User: What are the target and the starting binder?

Advisor: The target is a TRASH domain-containing protein from unclassified Candidatus Omnitrophota, possibly just one domain of it: MSHEGHGKASQEKSAAIDAGNKICPVTGEEIDEVAKATYEYEGKIYNFCCAGCIDEFKKEPQKYIDKVIQELESAKDAT

The starting binder is a nanobody: QVQLVESGGGSVQAGGSLRLSCAASGNIRSLHVRGWFRQAPGKEREGVAALNSLIGKIYYADSVKGRFTVSLDNAKNTVYLQMNSLKPEDTALYYCAASRAFRGIVYGYSSSKVYWGQGTQVTVSA

Computed backbone of the complex, before any changes:
Amino acid sequence: MSHEGHGKASQEKSAAIDAGNKICPVTGEEIDEVAKATYEYEGKIYNFCCAGCIDEFKKEPQKYIDKVIQELESAKDAT
Amino acid sequence: QVQLVESGGGSVQAGGSLRLSCAASGNIRSLHVRGWFRQAPGKEREGVAALNSLIGKIYYADSVKGRFTVSLDNAKNTVYLQMNSLKPEDTALYYCAASRAFRGIVYGYSSSKVYWGQGTQVTVSA
């Protein structure tokens, strides 16, 4: 019974890394942090403006991952 | 620092055409949305057309759909508005705008900053 020490059990998800995108790759809208939806895919957590966007992402993941990458690369120039 | 400079306004007769340009300079690579707003005297500013280059989507107001075309030349950092079949109701001061995300341009508001040009006048006589 070693599970009492698992106050981190709600945190025992994979070591997936937040992709960090601030723009929904499906709709192009700003992601509202309060209402956002997330989806883990191949070790990364992608951010969306709604759950319906996740369904669309699942149809063609690489297409939308490419848009996330493009967003993040363009943001490097904003510093 | 971001600058947007409009050009191409002028006077035409109804049925004529004009092409507006908006050259962008400065730290603009994350500004994926380019758009056009207009304001006629005594009226509220309204969105006309917008393009989100990140996702490849374009929006037009119903009043200009089929007559106006927005496009982007990435090499020149310039967005265009081709206005055909102009009507006197199209008379307004036209502003270009740029934003990081779609909501800021299409709806006239954004949680991210919206950059505005100074405007270019379009006058359509009957």

Numbering runs sequentially along each chain, with no antibody scheme. All structures and binding outcomes here are a model's predictions, not measurements.

User: Where does the nanobody sit?

Advisor: It covers a target loop, I23 to E30, and a helical stretch around Q70 to D77. The binder's CDR1 (positions 27 to 32 here) meets the helix, CDR2 (the 50s) spans helix and loop, and CDR3 (100 to 112) follows the loop's acidic E29 and E30. Every edit is to the binder.

User: What happens with N52D and S53G?

Advisor: In CDR2, N52 hydrogen-bonds to the backbone of target G28, and S53 grazes Q70. The mutant is far less likely to bind, by the model, and has no reliable pose. Aspartate may lose that bond, though S53G could also contribute.

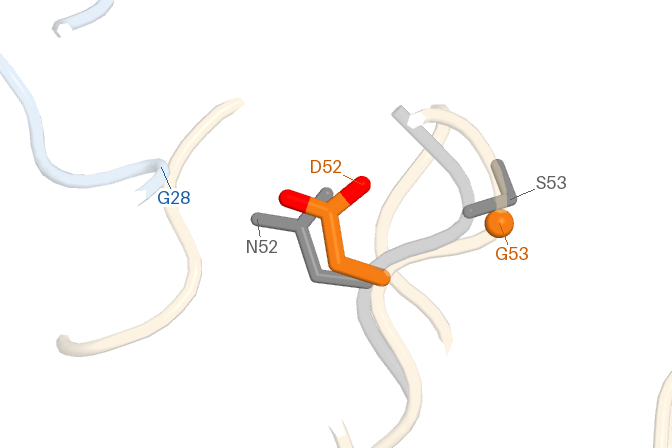
N52D and S53G near target G28, overlaid on the earlier pose, with old side chains gray, new ones orange and target residues blue. Each close-up shows one of several predicted models, with close polar atoms joined by dashes; the discussion ignores those that don't recur across predictions.

User: How about H32N, S53T, L54T and S112R?

Advisor: H32 hydrogen-bonds to target S74, S53 brushes Q70, L54 lies against I23, Q70 and E71, and S112 bonds to E30. This mutant underperforms badly in silico. Its placement is uncertain, and no single edit can be blamed.

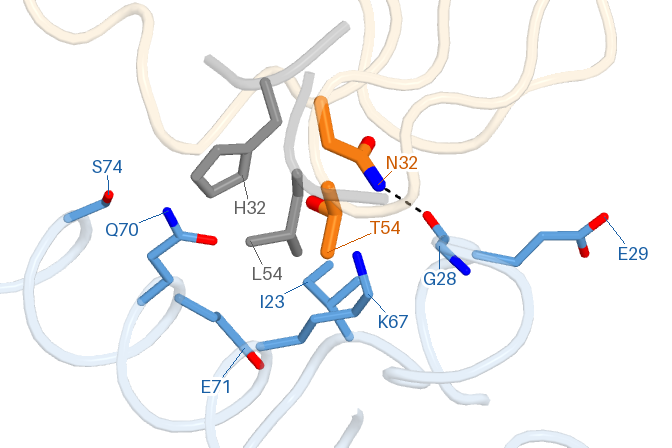
L54T and H32N with target I23, Q70, E71 and S74.

User: And R29H, S30F, F102K and S111N?

Advisor: R29 forms a salt bridge with target D77, S30 skims the helix, F102 holds G28's backbone and rests on E29, and S111 bonds to E30. By the model, binding becomes much less likely. No dependable pose emerges; losing the salt bridge is one possible cause.

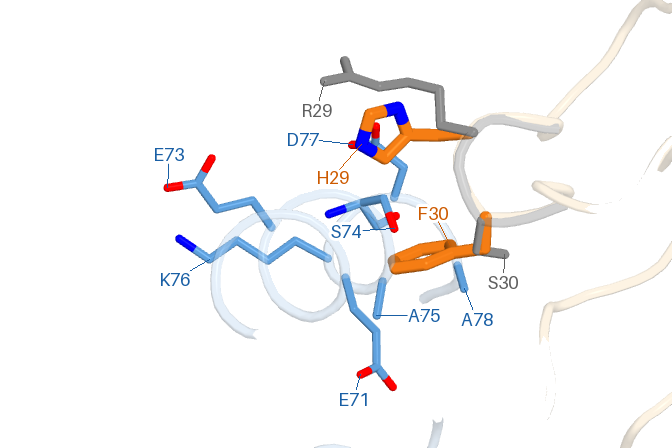
R29H and S30F overlaid on the earlier pose, near target S74 and D77.

User: What does F102T do alone?

Advisor: F102 pairs backbone to backbone with target G28 and leans on E29. The mutant underperforms in silico. Threonine keeps the backbone bond but loses the packing, which probably explains the drop in this setting.

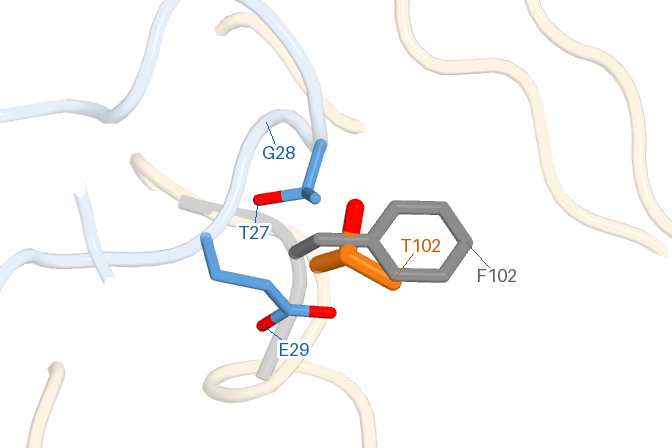
F102T beside target G28 and E29.

User: What about H32F with S112T?

Advisor: H32 hydrogen-bonds to target S74, while S112 engages E30 through both backbone and side chain. The pair outperforms the start in silico and becomes the current lead. F32 packs against target I23, E71 and S74, T112 keeps one bond to E30, and L54 gains K67. The salt bridges from R100 and R103 to the target loop disappear, so added nonpolar contact may outweigh them.

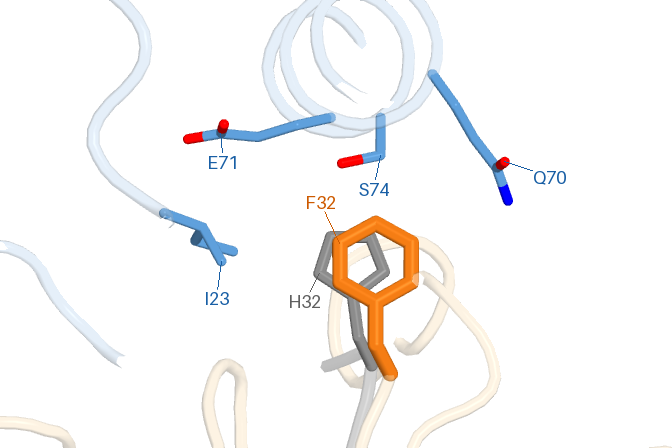
H32F among target I23, Q70, E71 and S74.

User: Suppose Y107M comes with T112S?

Advisor: Y107 has no lasting target contact, and T112 bonds to target E30. The mutant is about as likely to bind, by the model, so the current lead stays. M107 also stays clear, while S112 regains its backbone bond. This hints that F32 drove the previous gain.

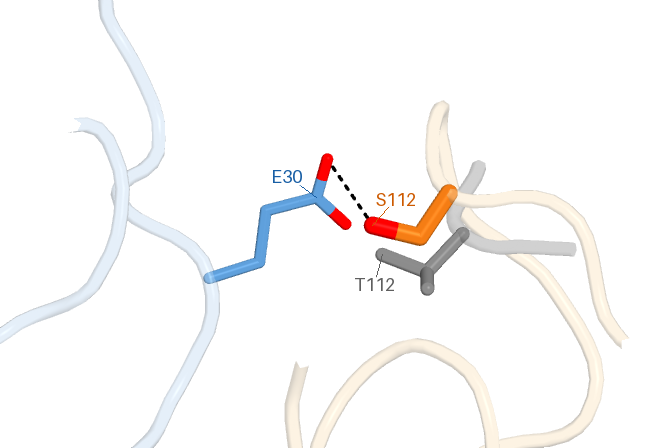
T112S beside target E30.

User: How do N52D, I55L, R100G and F102Y fare?

Advisor: N52 and F102 bond to target G28, I55 covers T27 and G28, and R100 rests on I23. In silico, the mutant falls far below the current lead, with no trustworthy pose. Several grips on the target loop change together, obscuring the cause.

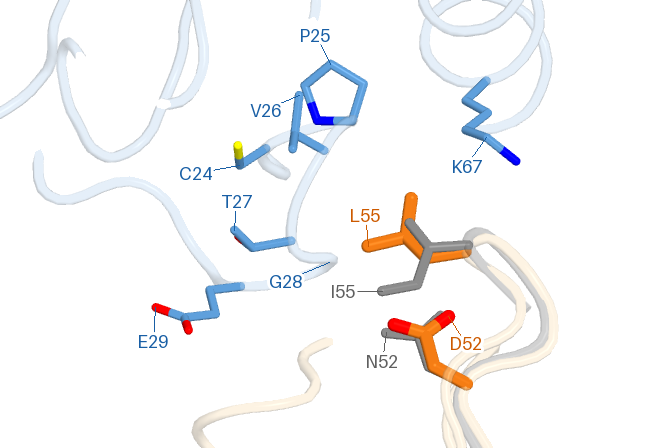
I55L and N52D overlaid on the earlier pose, near target T27 and G28.

User: And R29G, L54I, I55R and R103F?

Advisor: R29 pairs with target D77, L54 touches I23, K67 and Q70, I55 covers T27 and G28, and R103 lies along E29 and E30. The model makes binding far less likely and cannot place the mutant reliably. Removing two arginines from acidic surroundings may contribute.

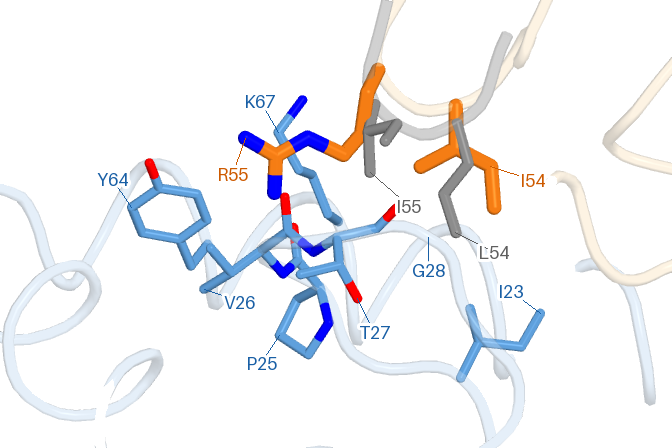
I55R and L54I overlaid on the earlier pose, near target I23, T27 and K67.

User: What about L54Q by itself?

Advisor: L54 nestles among target I23, K67 and Q70, its backbone bonding to K67. The mutant underperforms severely in silico and lacks a convincing pose. That patch probably needs a nonpolar partner, which glutamine's amide cannot supply.

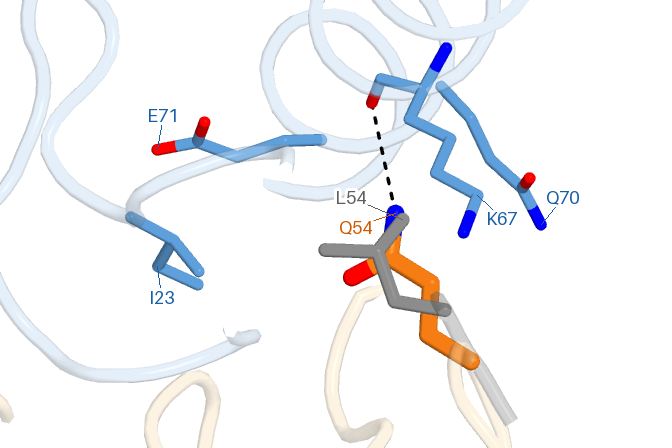
L54Q with target I23, K67, Q70 and E71.

User: What if N52Q accompanies L54G?

Advisor: N52 bonds to target G28, and L54 fills the patch beside I23. Binding is far less likely, by the model, and the pose is unsettled. Glycine presumably leaves the patch bare, while glutamine may be too long for the G28 bond.

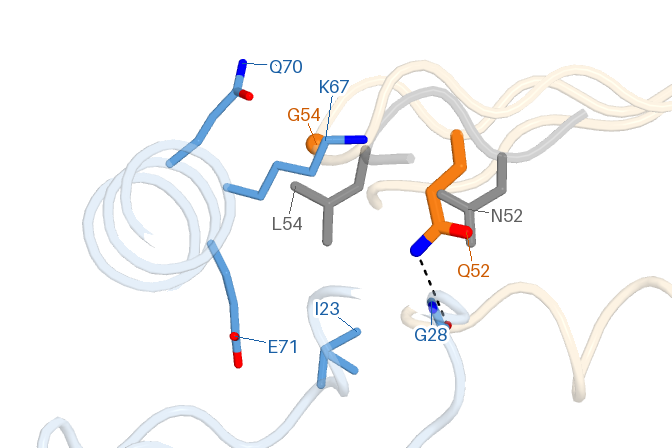
L54G and N52Q near target I23, G28 and K67.

User: And L54R with R103L?

Advisor: L54 contacts target I23, K67 and Q70; R103 lies against E29 and E30. This pair underperforms heavily in silico, without a credible pose. Arginine at 54 would put positive charge beside K67, though R103L may also hurt.

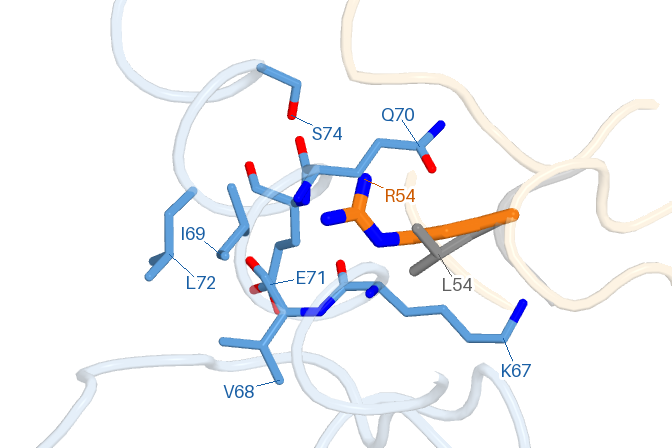
L54R overlaid on the earlier pose, near target K67, Q70 and E71.

User: What does I105G do?

Advisor: I105, in CDR3, makes no consistent target contact. The mutant is more likely to bind, by the model, and becomes the current lead. G105 makes none either, so contacts don't explain the gain. Glycine may let CDR3 bend more favorably.

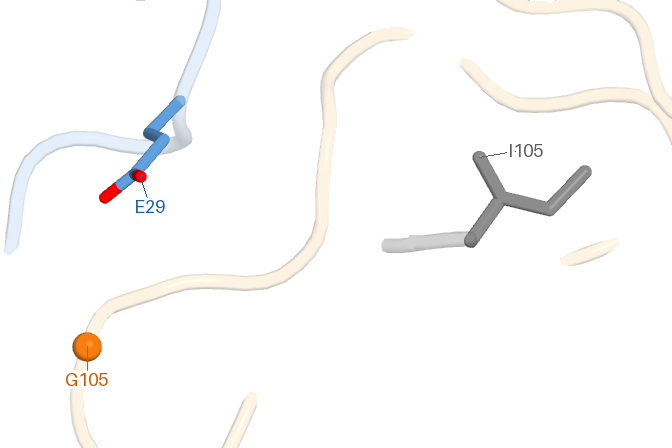
I105G near target E29, with the old binder overlaid on the new pose.

User: How does N52D do alone?

Advisor: N52 still hydrogen-bonds to the backbone of target G28. The mutant underperforms the current lead by a wide margin in silico, with no reliable placement. Aspartate cannot donate a hydrogen bond as asparagine does, and brings negative charge toward an acidic loop. Either could explain this, and the earlier N52D results too.

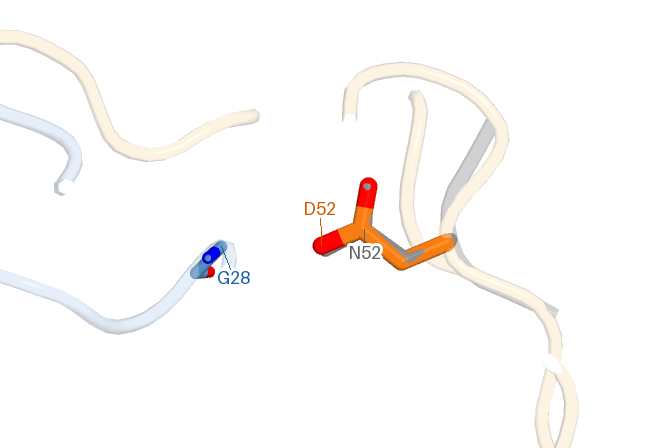
N52D overlaid on the earlier pose, beside target G28.

User: What about S30L, F32H, R100L and A101Y?

Advisor: S30 grazes target S74, F32 packs against I23, E71 and S74, R100 touches I23, and A101 fits against I23, E29 and E30. By the model, this mutant is much less likely to bind, and its pose is uncertain. Tyrosine may crowd alanine's space, and F32H undoes part of an earlier gain.

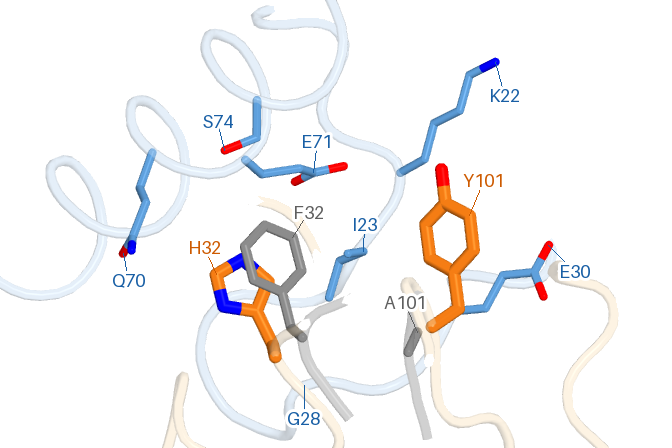
A101Y and F32H near target I23, E30 and S74.

User: And S30T, R100N, F102W and G104A?

Advisor: S30 brushes target S74, R100 rests on I23, F102 bonds to the G28 and E30 backbones, and G104 skims E29 and E30. The mutant underperforms in silico. T30 gains packing on S74 and A75, and A104 still skims E29. W102 keeps the backbone bonds but stops packing against G28, while N100 scarcely reaches I23. Looser loop contact may be the cost.

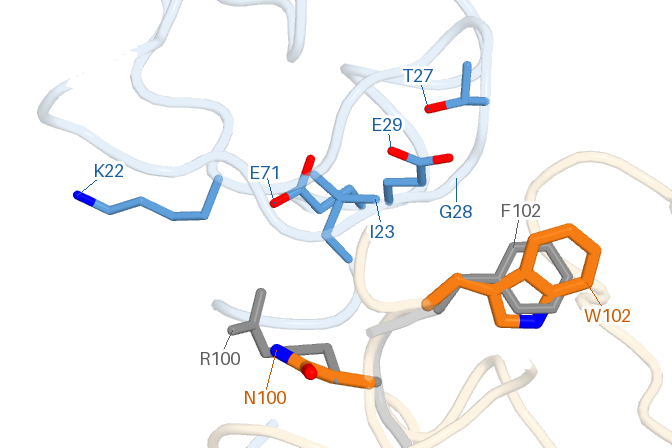
F102W and R100N near target I23, G28 and E29.

User: How about R29H, F102Y, G104Y and S110Y?

Advisor: R29 lies against target D77, F102 holds the loop backbone, G104 grazes E29 and E30, and S110 bonds to E30. Binding becomes far less likely, by the model. Y102 keeps the backbone bonds, but H29 leaves D77, Y104 only brushes the target, and positions 110 and 111 both release E30. Bulky rings may disrupt that polar grip.

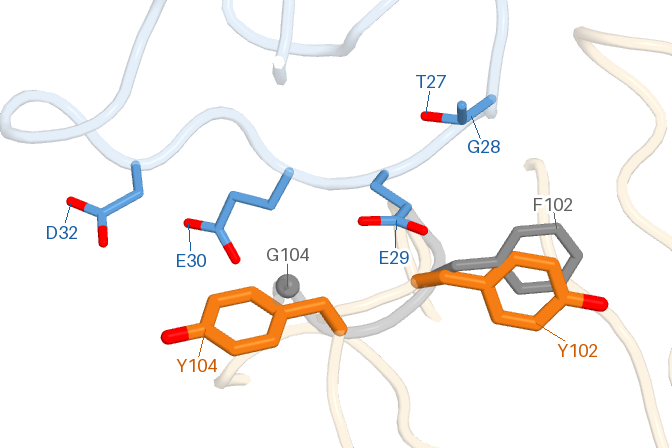
F102Y and G104Y near target G28, E29 and E30.

User: What do R29Y and F32Y do together?

Advisor: R29 touches target D77, and F32 contacts I23, E71 and S74. In silico, the pair underperforms by a large margin. Y29 shifts to A78, Y32 bonds to S74 and Q70's backbone but stops packing against E71, and A101 loses E29. The new hydrogen bonds apparently cannot offset the lost packing and charge.

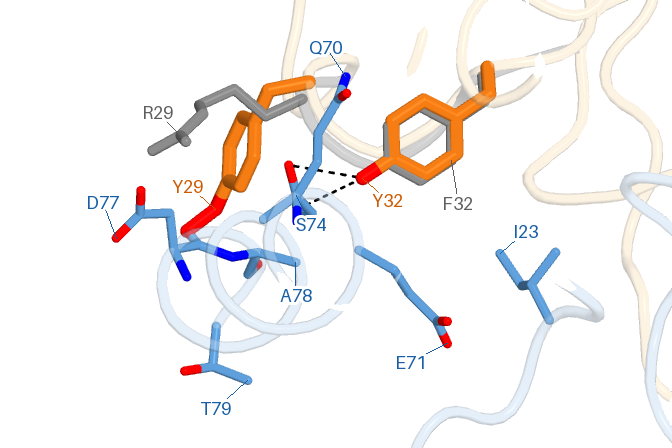
F32Y and R29Y near target I23, Q70, S74 and A78.

User: And N27K, I55V, F102T and T112S?

Advisor: N27 grazes target D77 and A78, I55 covers T27 and G28, F102 holds the G28 and E30 backbones, and T112 bonds to E30. The mutant outperforms the current lead in silico and replaces it. K27 barely reaches the target, V55 keeps isoleucine's contacts, and positions 110 and 112 lose bonds to E30. T102 retains the backbone pairing and adds hydrogen bonds to G28 and E29, while R103 gains one to E29. That network may help, but F102T underperformed alone in the starting design, so context seems to matter and no edit earns sole credit.

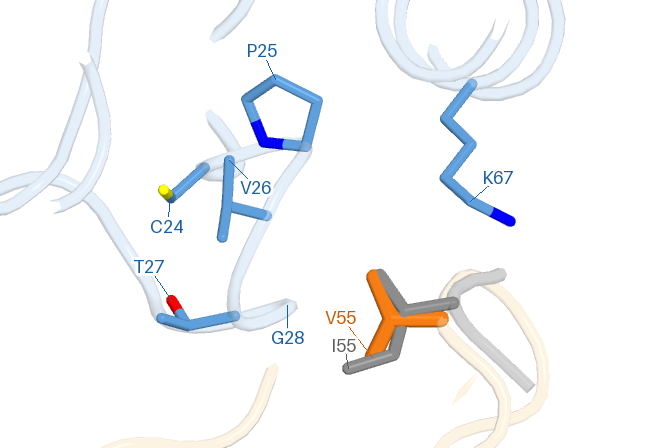
I55V beside target V26, T27 and G28.

User: What about Y59W?

Advisor: Y59 lightly touches target T27 and E29. The mutant performs about level in silico, so the current lead stays. W59 makes no lasting contact, and S111 loses its backbone bond to E30. Position 59 seems peripheral.

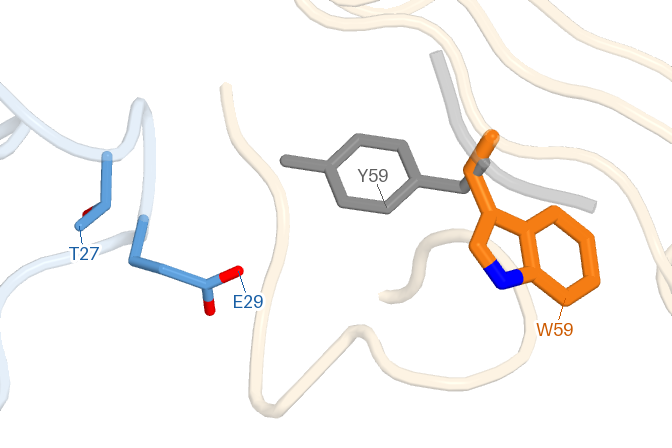
Y59W near target T27 and E29.

User: Which design is best overall?

Advisor: The current lead, carrying N27K, H32F, I55V, F102T and I105G, with position 112 back to serine. By the model, it is far more likely to bind than the start, and its interface is predicted with confidence: QVQLVESGGGSVQAGGSLRLSCAASGKIRSLFVRGWFRQAPGKEREGVAALNSLVGKIYYADSVKGRFTVSLDNAKNTVYLQMNSLKPEDTALYYCAASRATRGGVYGYSSSKVYWGQGTQVTVSA

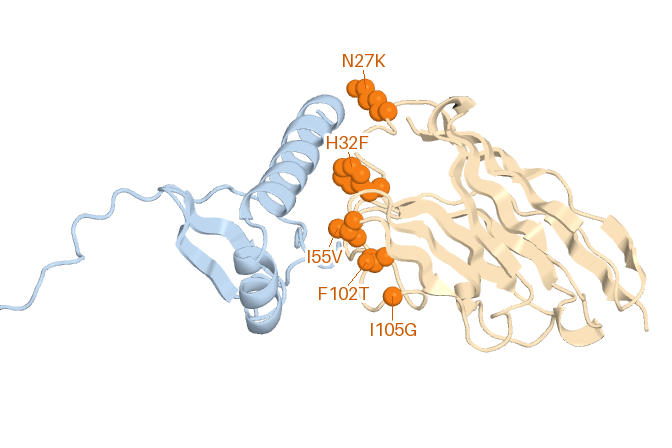
The final complex, with the target pale blue, the binder pale orange and side chains differing from the start as orange spheres.

User: So what does this target want from a binder?

Advisor: The predictions favor nonpolar cover around target I23 and the neighboring helix, supplied by binder F32 and L54, with a compact A101 and with V55 over target T27 and G28. Along the target loop, they favor hydrogen bonds: N52 to the G28 backbone, T102 to G28, E29 and E30, the backbones of 103 and 104 to E29, and S111 to E30. Binder R29 and R100 supply positive charge opposite target D77 and E71, and glycine suits position 105.

The clearest things to avoid are aspartate at 52 and glutamine at 54, each strongly disfavored alone. Replacing R29, or putting bulky rings at 101, 104 or 110, also looks risky, though that evidence comes only from combined edits.